Engineer: The target is a DUF4426 domain-containing protein.

Target sequence: MVAGFLTTAARAEQMVRYGDYQIHYIAFPSTFLQPEVAKALNIRRSKGIGVINVSVRKERPDGTTEPVSALVKGTATNQVEQQRVLDFQRVEERGGAYSLAQFLFTEGDPLRMDLEVWAEPGGRPFTVTFSTSLYPE

Starting minibinder: SYIAEAFNLLAQAQSLVKSGKPEELDEVVEEMEEVIEEFEEEAEDDEDDEEREEVLRAFRNQLMQMVRAARAAQ

A model of the two together, with the target as the first chain:
């Protein structure tokens, strides 16, 4: 259970709402993670590798949220319209799941992320589109 | 998820440092400890939960390194 008074920095995490579902996403350079953290998550630390994490929560009538095990697919498109598939790996954990993808980026060049998120089997995917420009740490 | 929250907390800590608000890092540390405590209350004695606990503690270690670096710069 996530406490209702937790505040997240708007710069660090973005959230999109579809009905009772909240789709949380964050993208950052892999070099932001200390080697211990990156190793534990099987993330390659490299100046040209970014990481995107997606997780889904569903609002309950009492104002709390519960995690949802969602399927995530997506692409990253650069400014010359080169498109690469984001290879999301879904990781199941107690009380939910999250999806991670590692992707190539060029420092300072915007990437447009187009995500599709299936919160329910057989349903229509929710779409999330955002742009990010990353700088190695 | 606990891992997703840990990602968010590290990002919050970095934003606080970059914006010149390292005094607010104590709140982020408290939130990370709460995430770990909640995980540990639900965790079972199996290899998957042991691995997840190691991941969460690695996040905590990085957060504490960021706190120490911020305090040394003051």
């Amino acid at each position: 259970m996530v406490a209702g008074f937790l505040t997240t920095a708007a710069r660090a995490e973005q959230m999109v709402r579809y009905g009772d579902y909240q789709i949380h996403y964050i993208a950052f350079p892999s070099t932001f993670l200390q080697p211990e953290v990156a190793k534990a998550l099987n993330i390659r630390r490299s100046k040209g590798i970014g990481v995107i994490n997606v997780s889904v929560r569903k609002e309950r009538p009492d104002g709390t949220t519960e995690p949802v095990s969602a399927l995530v697919k997506g692409t990253a498109t650069n400014q010359v319209e080169q498109q690469r598939v984001l290879d999301f790996q879904r990781v199941e954990e107690r009380g939910g799941a999250y999806s991670l993808a590692q992707f190539l980026f060029t420092e300072g060049d915007p990437l447009r992320m187009d995500l599709e998120v299936w919160a329910e089997p057989g349903g229509r995917p929710f779409t999330v589109t955002f742009s990010t420009s990353l700088y190695p740490e | 998820s606990y891992i997703a929250e840990a990602f968010n907390l590290l990002a919050q800590a970095q934003s606080l440092v970059k914006s010149g608000k390292p005094e607010e890092l104590d709140e982020v540390v408290e939130e990370m400890e709460e995430v770990i405590e909640e995980f540990e209350e639900e965790a079972e004695d199996d290899e998957d939960d042991e691995e997840r606990e190691e991941v969460l503690r690695a996040f905590r270690n990085q957060l504490m390194q960021m706190v120490r670096a911020a305090r040394a710069a003051q």

Analyst: All structures and binding outcomes here are computed predictions, and none has been measured.

Engineer: The first step changes the binder's serine 19 to aspartate, at a helix 1 position with no steady target contact. Gain, loss or no change?

Analyst: No change is predicted. Aspartate finds no lasting partner either, so the starting design remains the current lead.

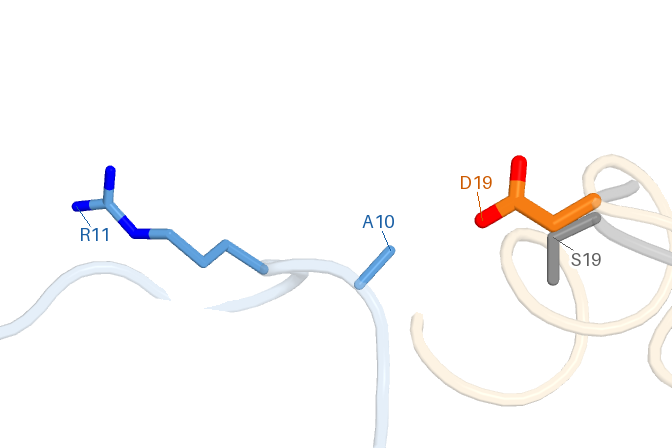
Serine 19 to aspartate near the target's Ala10 and Arg11, with the old side chain gray, the new one orange and target residues blue. Here and below, any dashes link polar atoms that lie close in one sampled model; the text goes by what most predictions agree on, which may be fewer bonds.

Engineer: Ser15, on the same binder helix, also lacks a steady contact. What happens to binding with serine 15 to asparagine?

Analyst: It likely stays put. The longer polar side chain still doesn't engage the target, and the mutation is dropped.

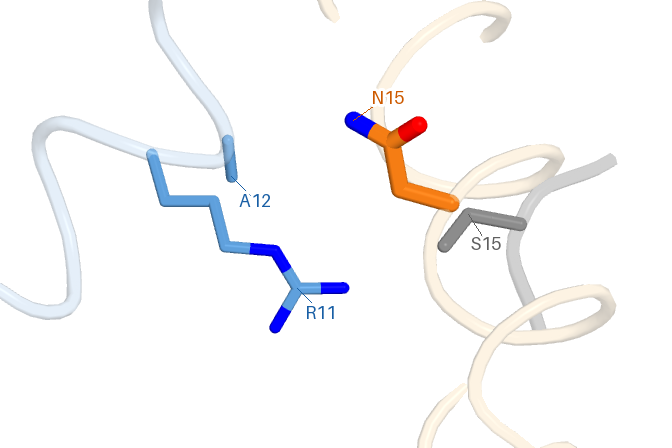
Serine 15 to asparagine, with the target's Arg11 and Ala12.

Engineer: In binder helix 2, Glu38 only grazes the target's Met1. Does glutamate 38 to aspartate make a stronger binder?

Analyst: No, it's expected to bind about as well. The shorter acid loses that marginal contact, and the binder's Gln62 leaves the target's Val37, at no apparent cost. The current lead stands.

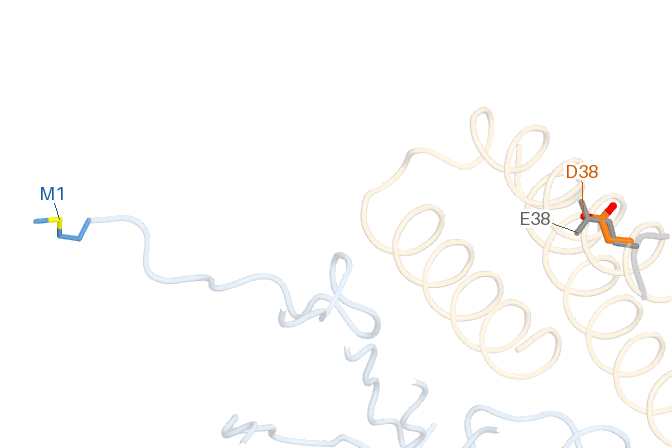
Glutamate 38 to aspartate, with the target's Met1.

Engineer: Back at the binder's unengaged Ser19, which way does serine 19 to proline shift affinity?

Analyst: Neither way, by prediction. Proline makes no steady contact, and although it often disrupts helices, it seems tolerated here. Serine stays.

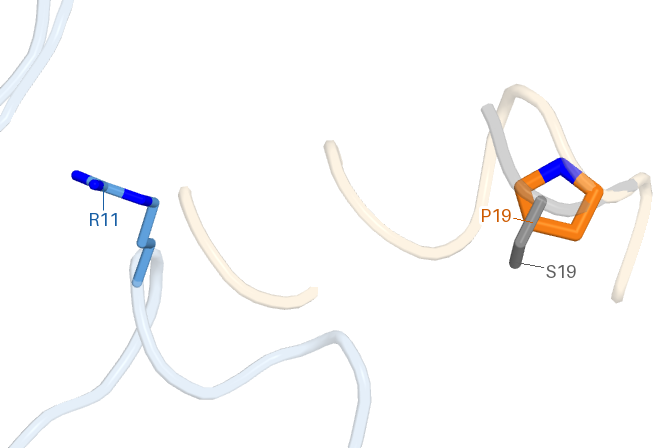
Serine 19 to proline, with the target's Arg11.

Engineer: Gln62, in binder helix 3, hydrogen-bonds to the backbone of the target's Phe32 and Gln34 and lies against Leu33, Gln34 and Val37. Does glutamine 62 to leucine raise, lower or preserve binding?

Analyst: It lowers predicted binding sharply, and glutamine stays. No reliable bound arrangement emerges, so the new contacts are unknown. Leucine's side chain cannot hydrogen-bond, which probably removes an anchor to the target's backbone.

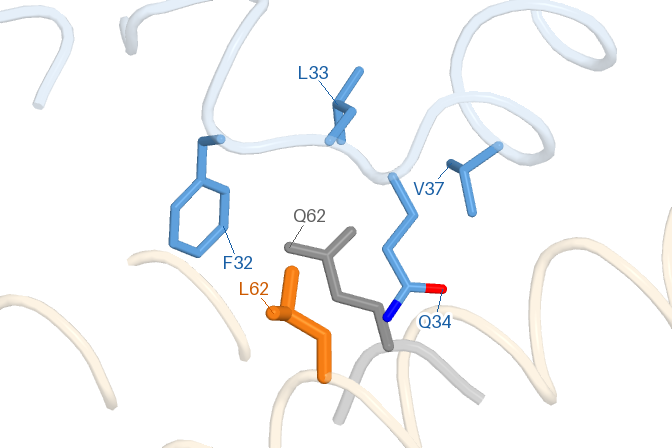
Glutamine 62 to leucine, with the target's Phe32, Leu33, Gln34 and Val37.

Engineer: The binder's Gln14, in helix 1, rests against the target's Phe32 and hydrogen-bonds to Glu137. Gain, loss or no change from glutamine 14 to tyrosine?

Analyst: A predicted gain, and this becomes the current lead. Tyrosine gives up the hydrogen bond but meets the target's Phe28, Pro29 and Phe32, a nonpolar patch that plausibly suits an aromatic ring. The binder also shifts, bringing its Ala4 and Phe7 against the target's Tyr98 and losing some contact with Arg94, so the benefit may not be purely local.

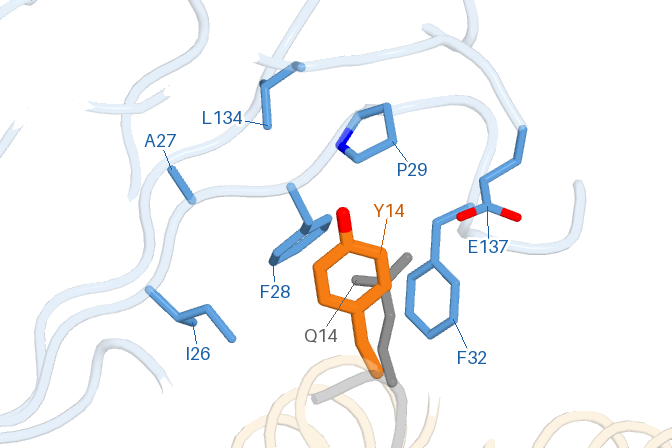
Glutamine 14 to tyrosine, with the old binder overlaid on the new pose and target residues including Phe28, Pro29, Phe32 and Glu137.

Engineer: The binder's Gln62 still bonds to the backbone of the target's Phe32 and Gln34. What happens with glutamine 62 to aspartate?

Analyst: Binding likely falls a long way, again without a trustworthy pose, so the mutation is discarded. Aspartate is shorter, charged and unable to donate hydrogen bonds as an amide does. Polarity alone seems insufficient.

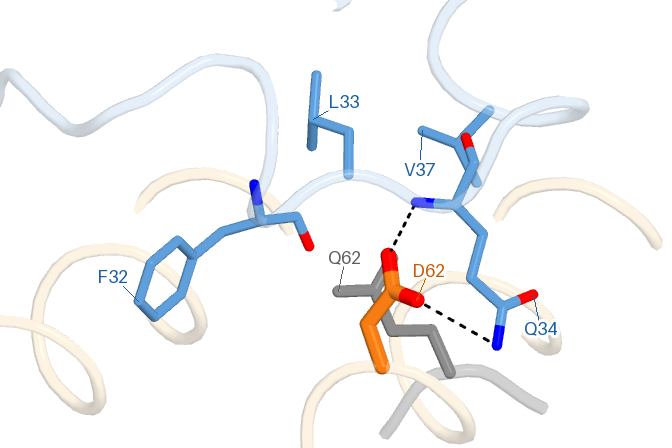
Glutamine 62 to aspartate, with the target's Phe32, Leu33, Gln34 and Val37.

Engineer: Ala11, in binder helix 1, sits against the target's Ile26. Is the alanine 11 to glycine variant a stronger binder?

Analyst: Yes, it's predicted to be stronger, and it becomes the current lead, keeping Tyr14. Glycine only brushes the target's Ile26. Losing the methyl group might let the helix settle more comfortably, but the contacts don't explain the gain.

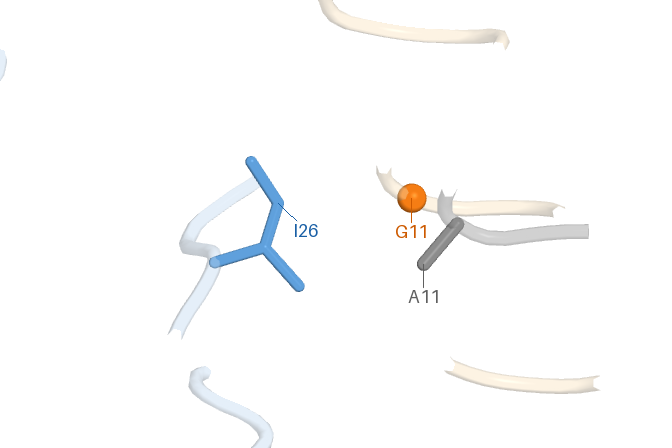
Alanine 11 to glycine, with the target's Ile26.

Engineer: The binder's Arg52, in helix 3, lies close to the target's Arg94, positive beside positive. Which way does arginine 52 to glutamine move affinity?

Analyst: Downward; affinity likely drops, so arginine stays. Glutamine removes the like-charge pairing, contacts the target's Glu93 and Arg94, and hydrogen-bonds to the Arg94 backbone. Those changes look favorable and don't account for the loss. Elsewhere, the binder's Phe7 leaves the target's Tyr98 and its Ser15 loses a hydrogen bond to the target's Gln14, which may contribute.

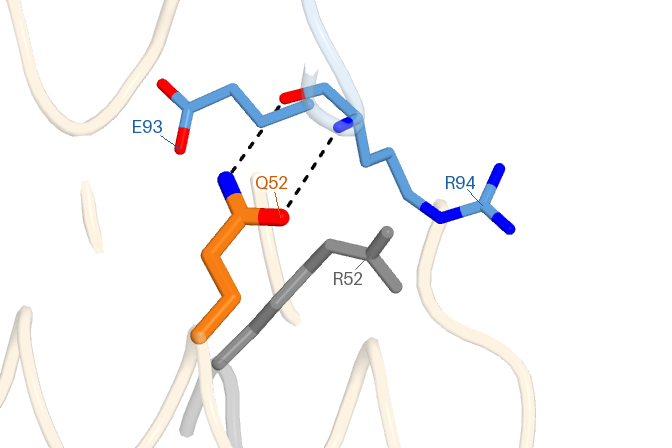
Arginine 52 to glutamine, with the target's Glu93 and Arg94.

Engineer: Does glutamine 62 to isoleucine raise, lower or preserve binding, given the binder glutamine's bonds to the target's backbone and its contact with Leu33 and Gln34?

Analyst: It lowers modelled binding greatly and is rejected. Isoleucine still touches the target's Leu33 and Gln34, but the hydrogen bonds are gone. Together with leucine and aspartate, this suggests the site needs glutamine's reach and amide group.

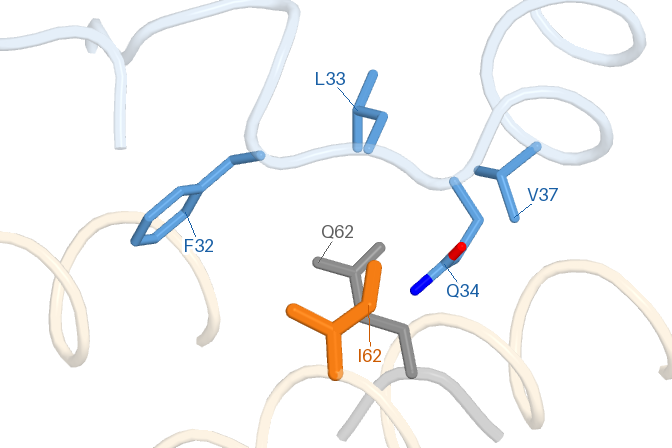
Glutamine 62 to isoleucine, with the target's Phe32, Leu33, Gln34 and Val37.

Engineer: One turn along binder helix 3, Gln65 hydrogen-bonds to the target's Gln34. Gain, loss or no change from glutamine 65 to asparagine?

Analyst: No computed change. Asparagine keeps that bond and nestles against the same residue, so the shorter amide seems to do the same job. The current lead is unchanged.

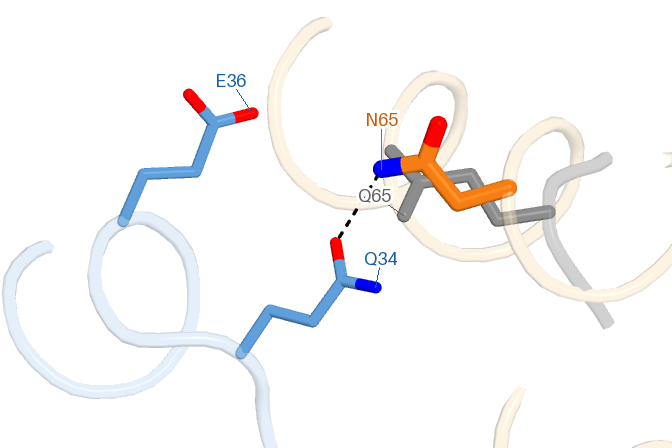
Glutamine 65 to asparagine, with the target's Gln34 and Glu36.

Engineer: Leu10, in binder helix 1, leans on the target's Phe32. What happens to binding with leucine 10 to valine?

Analyst: It likely goes down, and leucine stays. Valine touches both Phe28 and Phe32 on the target, but contacts rearrange elsewhere, including the binder's Val55 leaving the target's Ala40. A shorter, beta-branched side chain may fit less well and is generally less favorable in a helix.

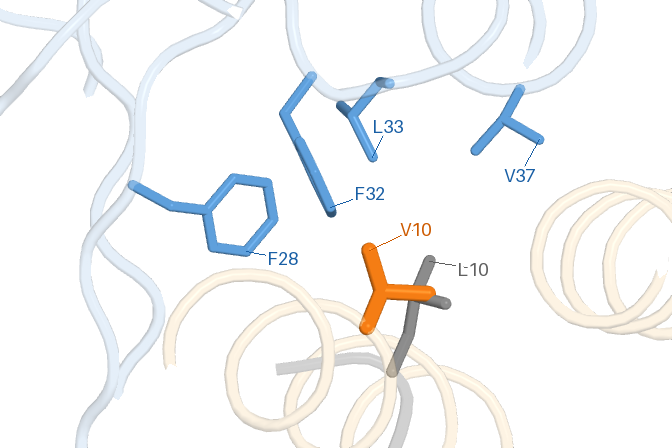
Leucine 10 to valine, with the target's Phe28, Phe32, Leu33 and Val37.

Engineer: The binder's Lys18, in helix 1, forms a salt bridge with the target's Glu137. Does lysine 18 to glutamate give a stronger binder?

Analyst: No, it should bind about as well, and it isn't carried forward. Glutamate has no steady target contact. The lost bridge may be worth little, as exposed ones often are, or be offset by a new hydrogen bond from the binder's Asn61 to the target's Glu36.

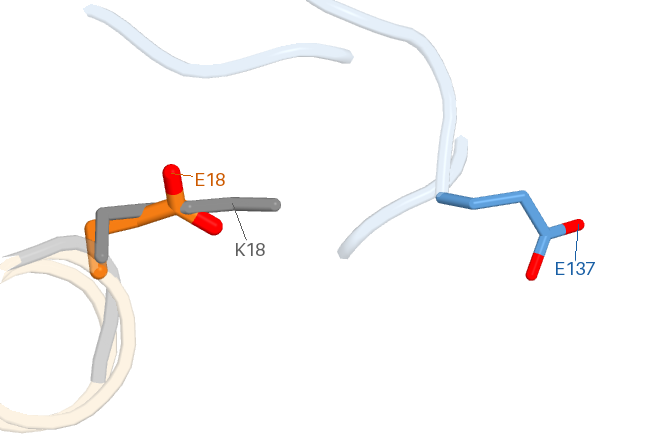
Lysine 18 to glutamate, with the target's Glu137.

Engineer: Phe7, in binder helix 1, sits among the target's Phe28, Leu41, Asn53, Tyr98 and Leu100. In which direction does phenylalanine 7 to valine shift affinity?

Analyst: Neither; affinity is likely unchanged, and the current lead stands. Valine retains contact only with the target's Leu41 and Asn53. Apparently a smaller nonpolar side chain suffices in this pocket.

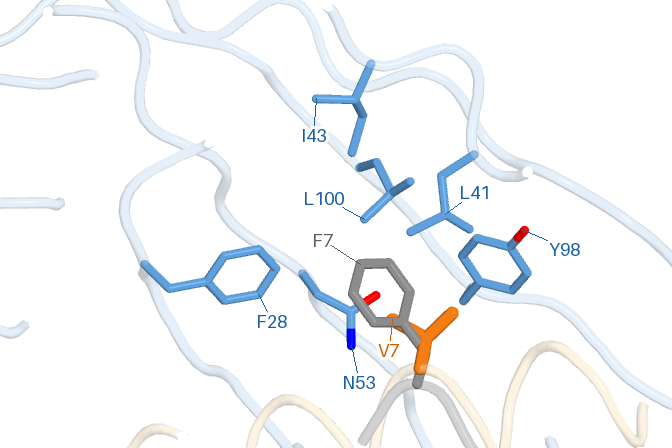
Phenylalanine 7 to valine, with target residues including Phe28, Leu41, Asn53, Tyr98 and Leu100.

Engineer: With the binder's Phe7 in that same pocket, does phenylalanine 7 to tyrosine raise, lower or preserve binding?

Analyst: It lowers predicted binding steeply and is rejected. Tyrosine reaches the target's Ile26 and Val51, loses Tyr98, and shows no hydrogen bond to the target. Since valine is tolerated, the likely problem is crowding, or burying a hydroxyl without a partner.

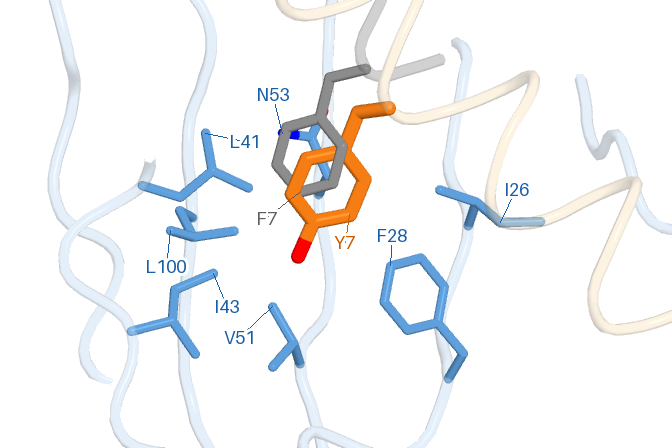
Phenylalanine 7 to tyrosine, with target residues including Ile26, Phe28, Leu41, Val51, Asn53 and Leu100.

Engineer: Ser1, at the binder's N-terminus, lightly skims the target's Pro67 and the stretch from Glu93 to Gly96. Gain, loss or no change from serine 1 to leucine?

Analyst: A predicted loss, so serine stays. Leucine presses against the target's Pro67 and Glu93, while the binder's Phe7 and Ser15 lose their respective contacts with the target's Tyr98 and Gln14. Added bulk at this largely polar edge may nudge helix 1 out of place.

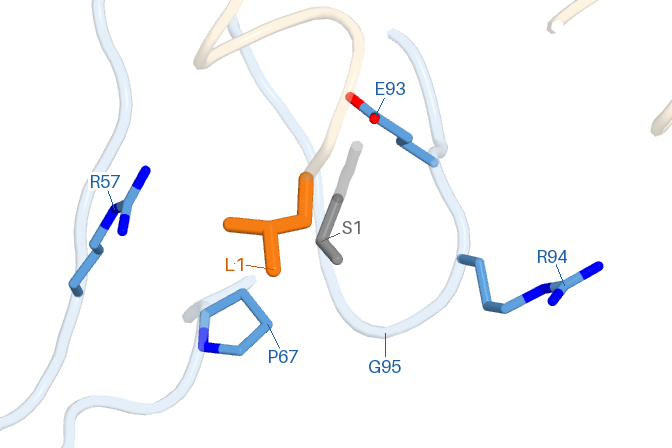
Serine 1 to leucine, with the target's Arg57, Pro67, Glu93, Arg94 and Gly95.

Engineer: Which design comes out best overall?

Analyst: The one combining glutamine 14 to tyrosine with alanine 11 to glycine. It is predicted to bind far better than the start, with a confidently modelled interface.

Its sequence: SYIAEAFNLLGQAYSLVKSGKPEELDEVVEEMEEVIEEFEEEAEDDEDDEEREEVLRAFRNQLMQMVRAARAAQ

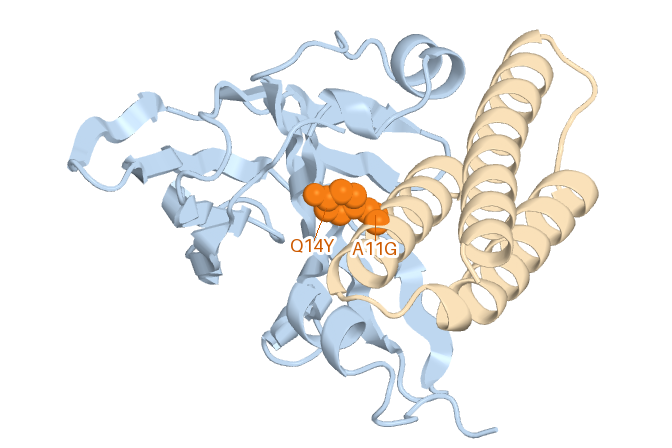
The whole final complex, with the target pale blue, the binder pale orange and the side chains that differ from the start as orange spheres.

Engineer: What does this target want from a binder?

Analyst: The predictions favor a nonpolar face on binder helix 1: tyrosine at 14 against the target's Phe28, Pro29 and Phe32, leucine over valine at 10, and glycine over alanine at 11. Binder position 7 accepts phenylalanine or valine in the pocket around the target's Leu41. On helix 3, they strongly favor glutamine at 62, bonded to the backbone of the target's Phe32 and Gln34, while either amide serves at 65.

They disfavor tyrosine at binder position 7, leucine at 1, glutamine in place of Arg52, and leucine, isoleucine or aspartate at 62. Binder positions 15, 18, 19 and 38 tolerate the mutations tried. Extra contacts alone don't ensure better predicted binding; the side chain has to suit its site in size and chemistry.